One arginine stood out on the target, a GGDEF domain-containing protein from an Acidobacteriota bacterium. It projected from a helix and met both chains of the starting antibody Fv. Every structure and binding outcome described here was computed, and none was measured.

Target: MLHESSERSCAIALQGRFGHAYTEDAFRYLLALERNRSARSGRAFLLLLVDLKEHTGIGVRIDPAAAAKIFSRLWGCLRETDSIGWYREERVAAALLPHVADPPRPDLCRRIRQRAGAALVDALPSPASQLLYVRVYQLQPRVKS

Starting Fv: VH: QVQLVQSGGGLVKPGGSLRLSCAASGFTSNNPIISWIRQAPGKGLEWVSDIIRSTGDTEYADFVKGRLTISRDNVKNSMYLHMNSLRVEDTAVYYCARRNEGFAVWGQGTLVTVSA VL: EIVMTQSPGTLSLSPGETATLSCRASQMIRDPSLAWYQQRRGQAPRLLIYGASTRHTDTPDRFRGSGSGTDFILTISRLEPEDFAVYYCQYQNFDTATFGQGTKLEIK

The two are predicted to dock like this:
């Protein structure tokens, strides 16, 4: 069943219109795989989220030009093993950072958030740069204590 | 129009301290990353440290081992490299530079000589 | 930890010739992570190329960056006297910046 057309459709489903960025479905699949790997290994990983929010806190659609700049900048600032894509198509861009030192640096999430924010503000024109909202989560298996 | 002007170098004995200054002008971005990069005589370029001007977040190369710190004064639009416990191998020209998709803006360089 | 290795160490050529300078990363890197600099004697480095192939403002079109993955090339066509200098490649990500050891382009 795998022919030229099928392989091209699969590639499009995995990576969308923004270079190396995965589509929402593909990125969420990679995130699920990383959660499973983290659960088995006990090692943490990071999820970086980027969206645009007005003063009221209401999220704004990320137009194609802004999306291209966000993904290009993330692609160039992240490690070869990190993945980028849509957490929510056209609303929330994301990066998956699976290689976290063990033990993690104490301020790792804050540091990554601040550096990603600085890099993205430089890449985006006003007003998009003023709406930028970056979050970073350290994800790990639950540890009963 | 965008400029980085440096000062503060000189001759110091091993174990001594210096503070290098980097004054910025003409920048319109509110979140520039400023780096320190050094070059020993006849040698290549070596990244030393970063600071995010707006937040004060810093990062350092492993070889500095807590001997160098970078700080800022946003009122004076200046960054400082505080150098302590200096060694002969720290002898170099020290540049500040604005980090973006590369280092597009460089200061003129400041020579630090560590010699008995 | 990514190491950037440049070759040759020294390249001796005459004005009018074409220089080919190589930069190899110790592992796969992404094109936007890669930049090239020129440093003339007694001067600060000058950004030539960023994103592996995009010329910085005021970089003459005889400077061309190419390559991807682990192997990157700076080509300088129709060498001018002012082009005889040291050239550095540079990798960066959020955490670090790493320079190659440099290639000296000297007049034959």
């Amino acid at each position: 069943m795998l022919h030229e057309s099928s392989e091209r459709s699969c590639a499009i489903a995995l990576q969308g219109r923004f270079g190396h960025a995965y589509t929402e479905d593909a990125f969420r699949y990679l995130l699920a795989l990383e959660r499973n790997r983290s659960a088995r290994s006990g090692r943490a990983f990071l999820l970086l989220l980027v969206d645009l929010k007005e003063h009221t806190g209401i999220g704004v659609r990320i137009d194609p030009a802004a999306a291209a700049k966000i993904f290009s900048r993330l692609w160039g600032c992240l490690r070869e093993t990190d993945s980028i894509g849509w957490y929510r198509e056209e609303r929330v861009a994301a990066a998956l950072l699976p290689h976290v030192a063990d033990p993690p640096r104490p301020d790792l999430c804050r540091r990554i958030r601040q550096r990603a924010g600085a890099a993205l503000v430089d890449a985006l024109p006003s007003p998009a740069s003023q709406l930028l909202y970056v979050r970073v989560y350290q994800l790990q298996p639950r540890v009963k204590s | 129009q965008v400029q980085l002007v440096q000062s503060g170098g000189g001759l110091v004995k091993p174990g001594g301290s210096l503070r290098l200054s980097c004054a910025a002008s003409g920048f319109t971005s509110n979140n520039p990353i400023i780096s320190w990069i050094r070059q020993a005589p006849g040698k290549g370029l070596e990244w030393v440290s970063d600071i995010i001007r707006s937040t004060g977040d810093t990062e350092y190369a492993d070889f500095v081992k807590g001997r160098l710190t970078i700080s800022r004064d946003n009122v004076k639009n200046s960054m400082y490299l505080h150098m302590n416990s200096l060694r002969v191998e720290d002898t170099a020209v020290y540049y500040c530079a604005r980090r973006n998709e590369g280092f597009a803006v460089w200061g003129q360089g400041t020579l630090v000589t560590v010699s008995a | 930890e990514i190491v950037m290795t440049q070759s040759p160490g020294t390249l001796s050529l005459s004005p009018g010739e074409t220089a080919t300078l190589s930069c190899r990363a110790s592992q796969m890197i992404r094109d936007p992570s890669l930049a090239w600099y020129q440093q003339r004697r007694g001067q600060a480095p000058r950004l030539l190329i960023y994103g592996a192939s995009t010329r910085h403002t005021d970089t003459p079109d005889r400077f061309r960056g190419s390559g991807s993955g682990t192997d990157f090339i700076l080509t300088i066509s129709r060498l001018e006297p002012e082009d005889f200098a040291v050239y550095y490649c540079q990798y960066q990500n959020f955490d670090t910046a790493t320079f190659g050891q440099g290639t000296k382009l000297e007049i034959k």

That arginine was Arg115. Target residues carry no prefix, while H: and L: mark the antibody's heavy and light chains, each numbered sequentially. Each step was compared with the parent sequence, the best design up to that point.

## Step 1: CDR-H2

With H:p.Asp57Glu, predicted binding came out weaker than for the parent sequence. The aspartate had formed salt bridges with Arg110 and Arg115. Glutamate kept the charge but added a methylene, which may have misplaced the carboxylate, although the complex was too uncertain to tell. The edit was dropped.

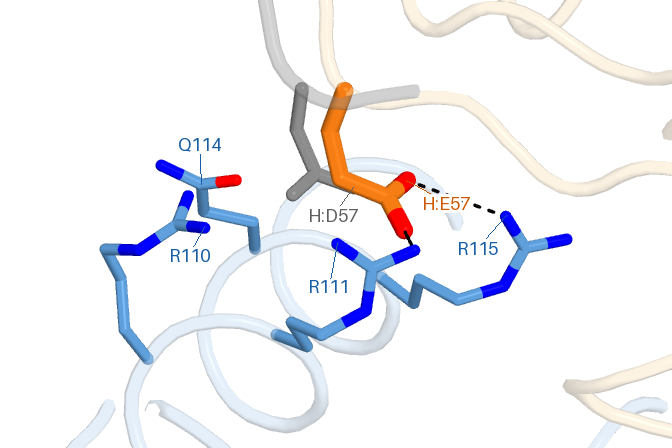
H:p.Asp57Glu near Arg110, Arg111 and Arg115, with the old side chain gray, the new one orange and target residues blue. In every panel, a dashed line is a polar contact in that particular model; only those that persist from model to model count as bonds in the text.

## Step 2: CDR-H2, CDR-H3 and CDR-L3

The short version for H:p.Thr55Ser + H:p.Arg99Leu + L:p.Phe94Asp + L:p.Asp95Glu: much worse predicted binding. H:Thr55 had rested against Gln114, H:Arg99 had sat near the like charge of Arg115, and L:Asp95 had paired with Arg79 and Arg111. L:Phe94 had nestled among Cys77, Leu78, Arg115 and Ala116. A carboxylate in that largely nonpolar spot could be costly, but with no reliable pose and several edits at once, none could be singled out. All were discarded.

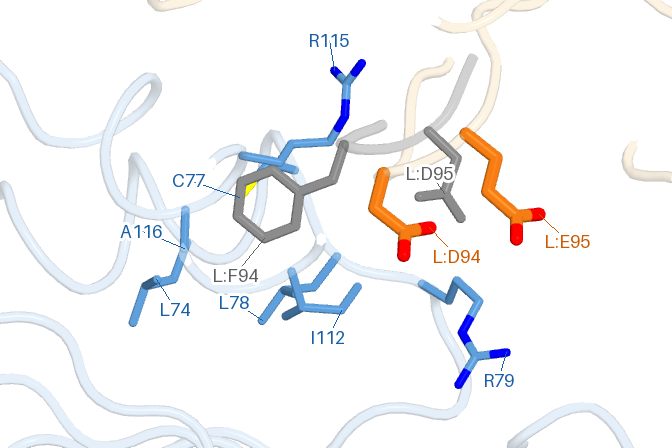
L:p.Phe94Asp + L:p.Asp95Glu beside Cys77, Leu78, Arg79 and Arg115.

## Step 3: CDR-L1

Consider L:p.Arg30Lys. Relative to the parent sequence, it sharply lowered the computed affinity. The arginine had hydrogen-bonded to the backbone of Trp75, Arg79, Glu80 and Asp82, and the lysine variant could not be placed dependably. Charge alone seemed insufficient, perhaps because an amine cannot span the acceptors that a broad guanidinium group reaches. Arginine stayed.

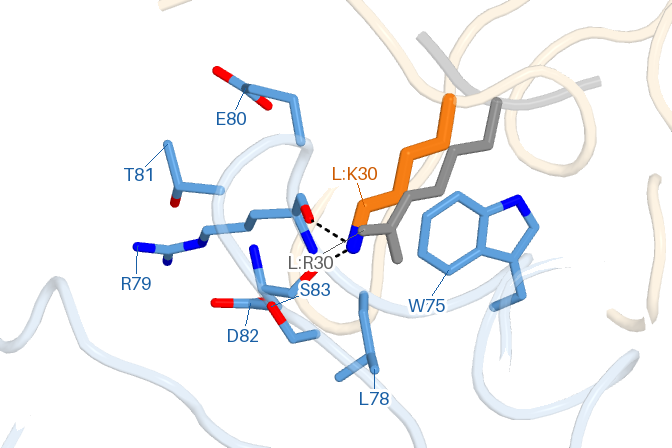
L:p.Arg30Lys near Trp75, Arg79, Glu80 and Asp82.

## Step 4: CDR-L1

The verdict on L:p.Arg30Leu was greatly reduced binding in the prediction. Leucine had no side-chain donors to replace the arginine's hydrogen bonds, a plausible cause, though no trustworthy pose emerged to confirm it. The parent sequence stood.

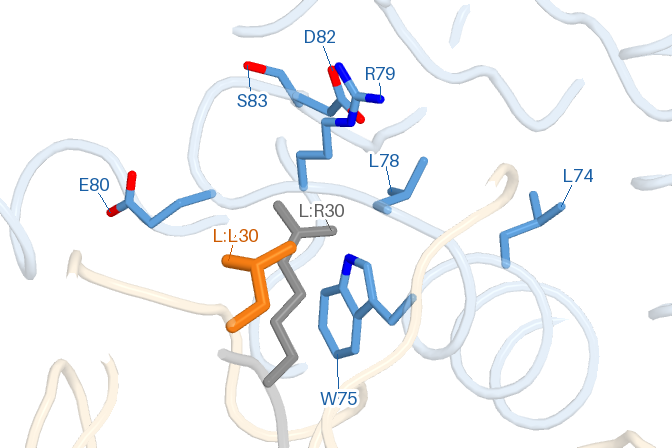
L:p.Arg30Leu alongside Trp75, Arg79, Glu80 and Asp82.

## Step 5: CDR-L3

Next came L:p.Asp95Trp, which gave a far tighter predicted binder than the parent sequence. The aspartate's salt bridges with Arg79 and Arg111 gave way to an indole lying against Ile112 and Arg115. Elsewhere, H:Asp57 lost its bridge to Arg110, H:Glu59 its bridge to Arg105, and L:Ser33 its hydrogen bond to Gly76. Covering nonpolar helix surface apparently outweighed all of these, as it can when charge pairs compete with water. The edit was carried forward.

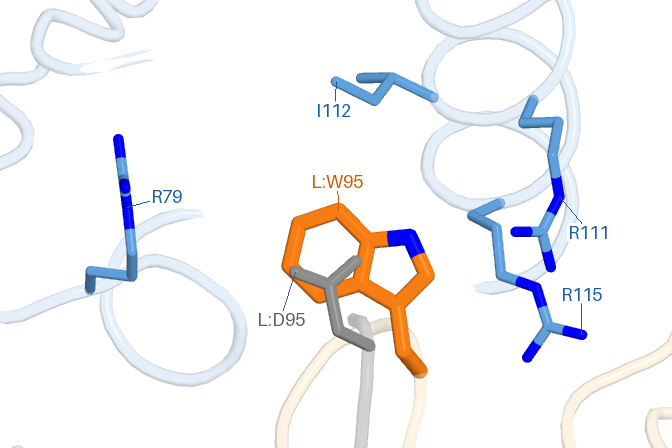
L:p.Asp95Trp among Arg79, Arg111, Ile112 and Arg115.

## Step 6: CDR-L3

The L:p.Phe94Leu variant gained predicted affinity. Leucine preserved the main-chain hydrogen bonds to Cys77 and Arg115, and exchanged contacts with Leu78 and Ala119 for one with Ile112. Neighboring L:Trp95 also gained a backbone hydrogen bond to Arg115. The smaller, branched side chain may have let the loop settle more snugly between the helices. This variant became the parent sequence.

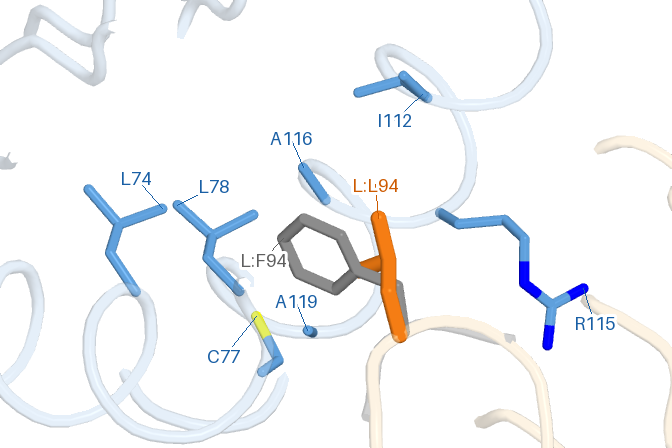
L:p.Phe94Leu near Cys77, Leu78, Ile112, Arg115 and Ala116.

## Step 7: CDR-L3

With L:p.Trp95Asn, modelled binding came out far weaker than for the parent sequence. Tryptophan had covered Arg111, Ile112 and Arg115, whereas asparagine only grazed the last two. H:Asp57 also lost its bridge to Arg115, and new contacts from H:Glu59 and L:Met28 did not compensate. Like the original aspartate, asparagine was probably too small and polar for this patch. Tryptophan was retained.

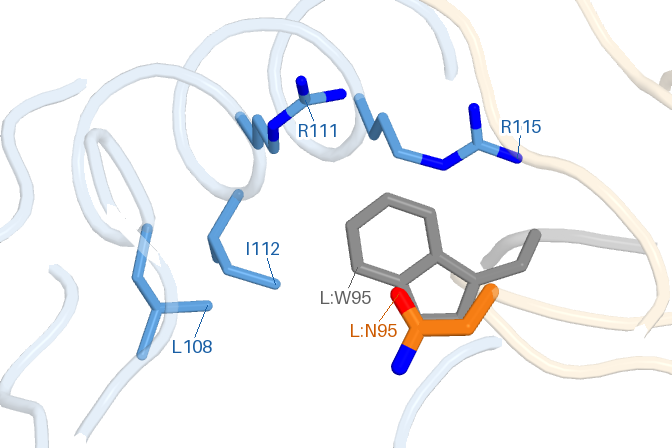
L:p.Trp95Asn facing Leu108, Arg111, Ile112 and Arg115.

## Step 8: CDR-H2 and CDR-H3

The short version for H:p.Asp50Glu + H:p.Arg99Leu + H:p.Asn100Lys + H:p.Glu101Tyr: likely no change in computed binding. H:Glu50 kept the bridge to Arg115 and added one to Arg111, while H:Leu99 removed a positive charge near Arg115 but made little contact. H:Lys100 still touched Asp122 and gained a backbone hydrogen bond to Arg73, and H:Tyr101 leaned on Arg73 as the glutamate had. However, H:Asp57 lost Arg115 and H:Ile52 lost Ala118. Gains and losses may have cancelled, and the set was not adopted.

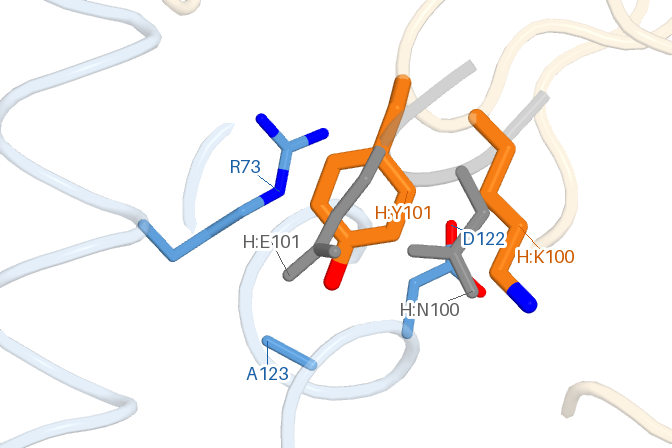
H:p.Asn100Lys + H:p.Glu101Tyr near Arg73 and Asp122.

## Step 9: CDR-H2

Consider H:p.Ile52His. Against the parent sequence, predicted affinity fell steeply. Isoleucine had fitted against Gln114, Arg115 and Ala118, but histidine merely brushed Gln114 and Ala118. The salt bridges from H:Asp57 to Arg115 and from H:Arg98 to Asp122 also disappeared. A flat, polar ring seemed to suit this helix face poorly and to unsettle its neighbors, so isoleucine remained.

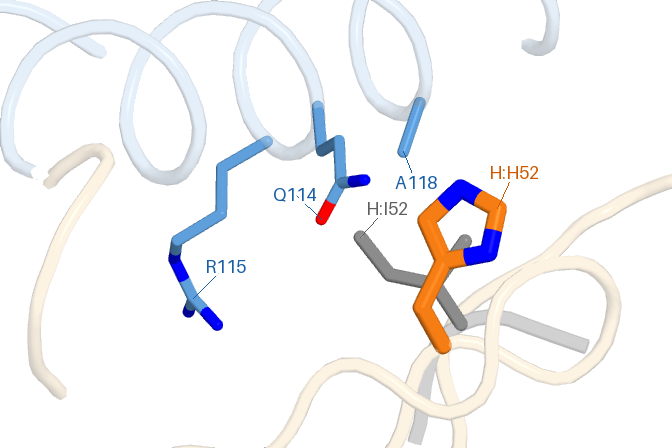
H:p.Ile52His beside Gln114, Arg115 and Ala118.

## Step 10: CDR-L1

The verdict on L:p.Arg30Leu, now made in the current parent sequence, was much reduced predicted binding. This time the contacts could be read: leucine lay against Trp75, Arg79 and Glu80 but made none of the arginine's hydrogen bonds. L:Pro32 also lost touch with Gly76, and L:Trp95 lost its backbone bond to Arg115. Together with the lysine result, this suggested that the site depended on the guanidinium group itself. The edit was set aside.

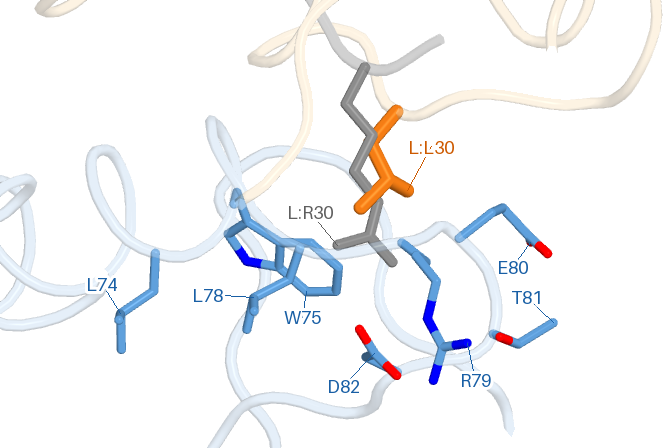
L:p.Arg30Leu against Trp75, Arg79, Glu80 and Asp82.

## Step 11: CDR-H1, CDR-H3 and CDR-L1

Under evaluation next was H:p.Pro32Tyr + H:p.Asn100Arg + L:p.Asp31Ala + L:p.Pro32Glu, and the result was a tighter predicted binder than the parent sequence. Where asparagine had simply touched Asp122, H:Arg100 formed a salt bridge with it and also lay against Arg73, despite their like charges. H:Tyr32 just reached Ala118, where proline had made no lasting contact. L:Glu32 kept its predecessor's contact with Trp75 but not Gly76, and L:Ala31, like the aspartate, had no stable partner.

Nearby, H:Asn31 met Val121, H:Thr55 hydrogen-bonded to Gln114, and L:Ser33 gained a bond to the Trp75 backbone as L:Arg30 lost one. The new salt bridge offered a plausible explanation, but no variant isolated it. The whole set was carried forward.

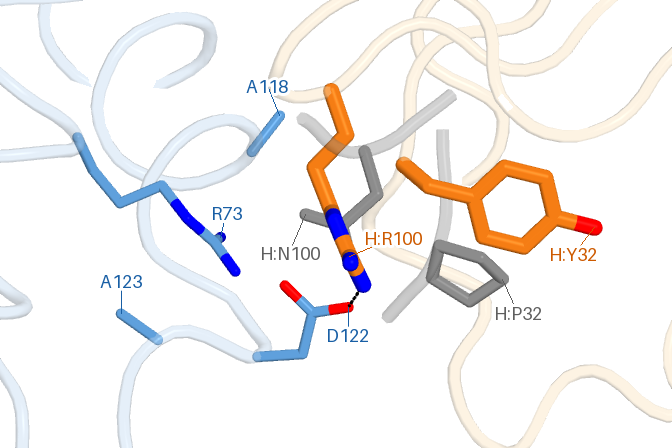
H:p.Asn100Arg + H:p.Pro32Tyr near Arg73, Ala118 and Asp122.

## Step 12: CDR-L1

The L:p.Ser33Thr variant kept roughly the same predicted affinity. Serine had hydrogen-bonded to the backbone of Trp75 and Gly76, while threonine only pressed against Gly76. L:Gln92 picked up a bond to the Gly76 backbone, possibly offsetting the loss. Serine stayed.

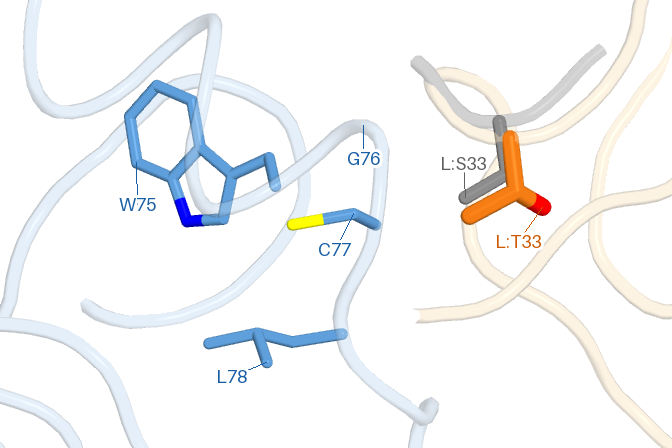
L:p.Ser33Thr next to Trp75 and Gly76.

## Step 13: CDR-H1

With H:p.Ile33Met, computed binding came out about equal to that of the parent sequence. Isoleucine had sat against Ala118, and the more flexible methionine only skimmed Ala118 and Arg115. H:Ile52 regained its contact with Ala118, which may have kept that surface covered. The edit was not kept.

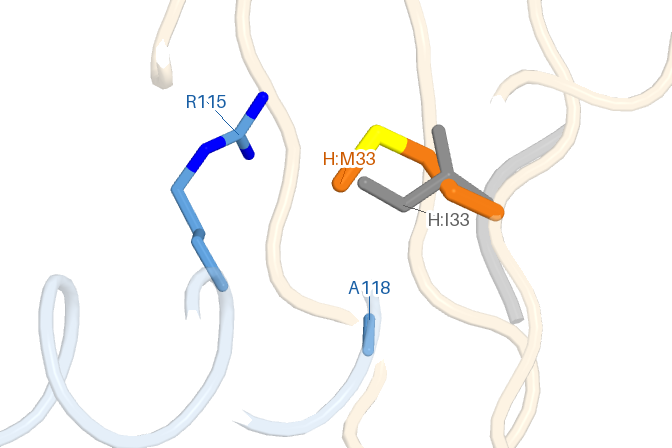
H:p.Ile33Met near Arg115 and Ala118.

## Step 14: CDR-H2 and CDR-L1

The short version for H:p.Asp50Trp + H:p.Ile52Tyr + H:p.Glu59Asp + L:p.Ser33Trp: far worse expected binding. The edits removed the H:Asp50 carboxylate that paired with Arg115 and shortened the H:Glu59 side chain that reached Arg111. They also put large rings where H:Ile52 had met Gln114 and Arg115 and where L:Ser33 had bonded to the target backbone. Crowding and lost charge pairing were both plausible, but no convincing complex emerged to separate them. The set was dropped.

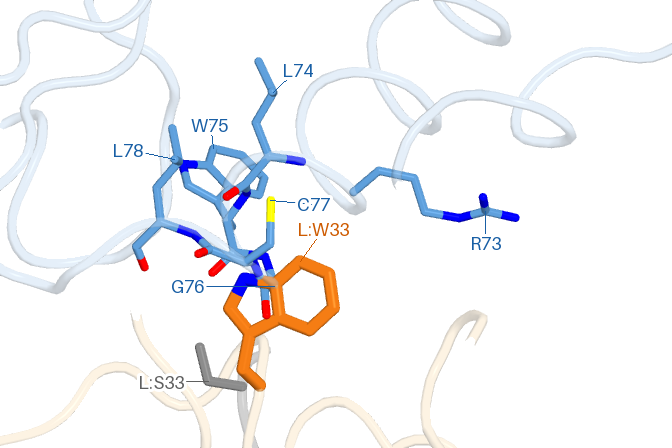
L:p.Ser33Trp laid onto the parent sequence's pose, near Trp75, Gly76 and Cys77.

## The resulting design

The best design was the one from step 11, carrying H:p.Pro32Tyr + H:p.Asn100Arg + L:p.Asp31Ala + L:p.Pro32Glu + L:p.Phe94Leu + L:p.Asp95Trp. It was predicted to bind far better than the starting Fv, with a confidently modelled interface.

Final Fv: VH: QVQLVQSGGGLVKPGGSLRLSCAASGFTSNNYIISWIRQAPGKGLEWVSDIIRSTGDTEYADFVKGRLTISRDNVKNSMYLHMNSLRVEDTAVYYCARRREGFAVWGQGTLVTVSA VL: EIVMTQSPGTLSLSPGETATLSCRASQMIRAESLAWYQQRRGQAPRLLIYGASTRHTDTPDRFRGSGSGTDFILTISRLEPEDFAVYYCQYQNLWTATFGQGTKLEIK

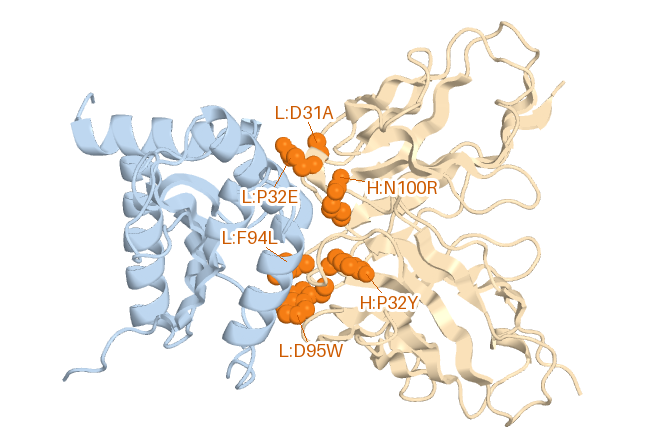
The whole final complex, with the target pale blue, the binder pale orange and side chains that differ from the start as orange spheres.

## What the target wanted

The predictions favored nonpolar packing around Ile112 and Arg115: a large aromatic at L:95, leucine over phenylalanine at L:94, and isoleucine over histidine at H:52. They favored arginine at L:30, bonding to the backbone of the loop from Arg79 to Asp82. In the best model, H:Asp50, H:Asp57 and H:Glu59 supplied negative charge to Arg111 and Arg115, while H:Arg98 and H:Arg100 paired with Asp122, though most of these positions were never tested alone. Threonine at L:33 and methionine at H:33 were tolerated without gain.

The predictions argued against small polar residues at L:95, lysine or leucine at L:30, lengthening H:Asp57, and the combined bulky edits of step 14. Even a replacement that conserved charge could cost predicted affinity, so shape and reach appeared to matter as well.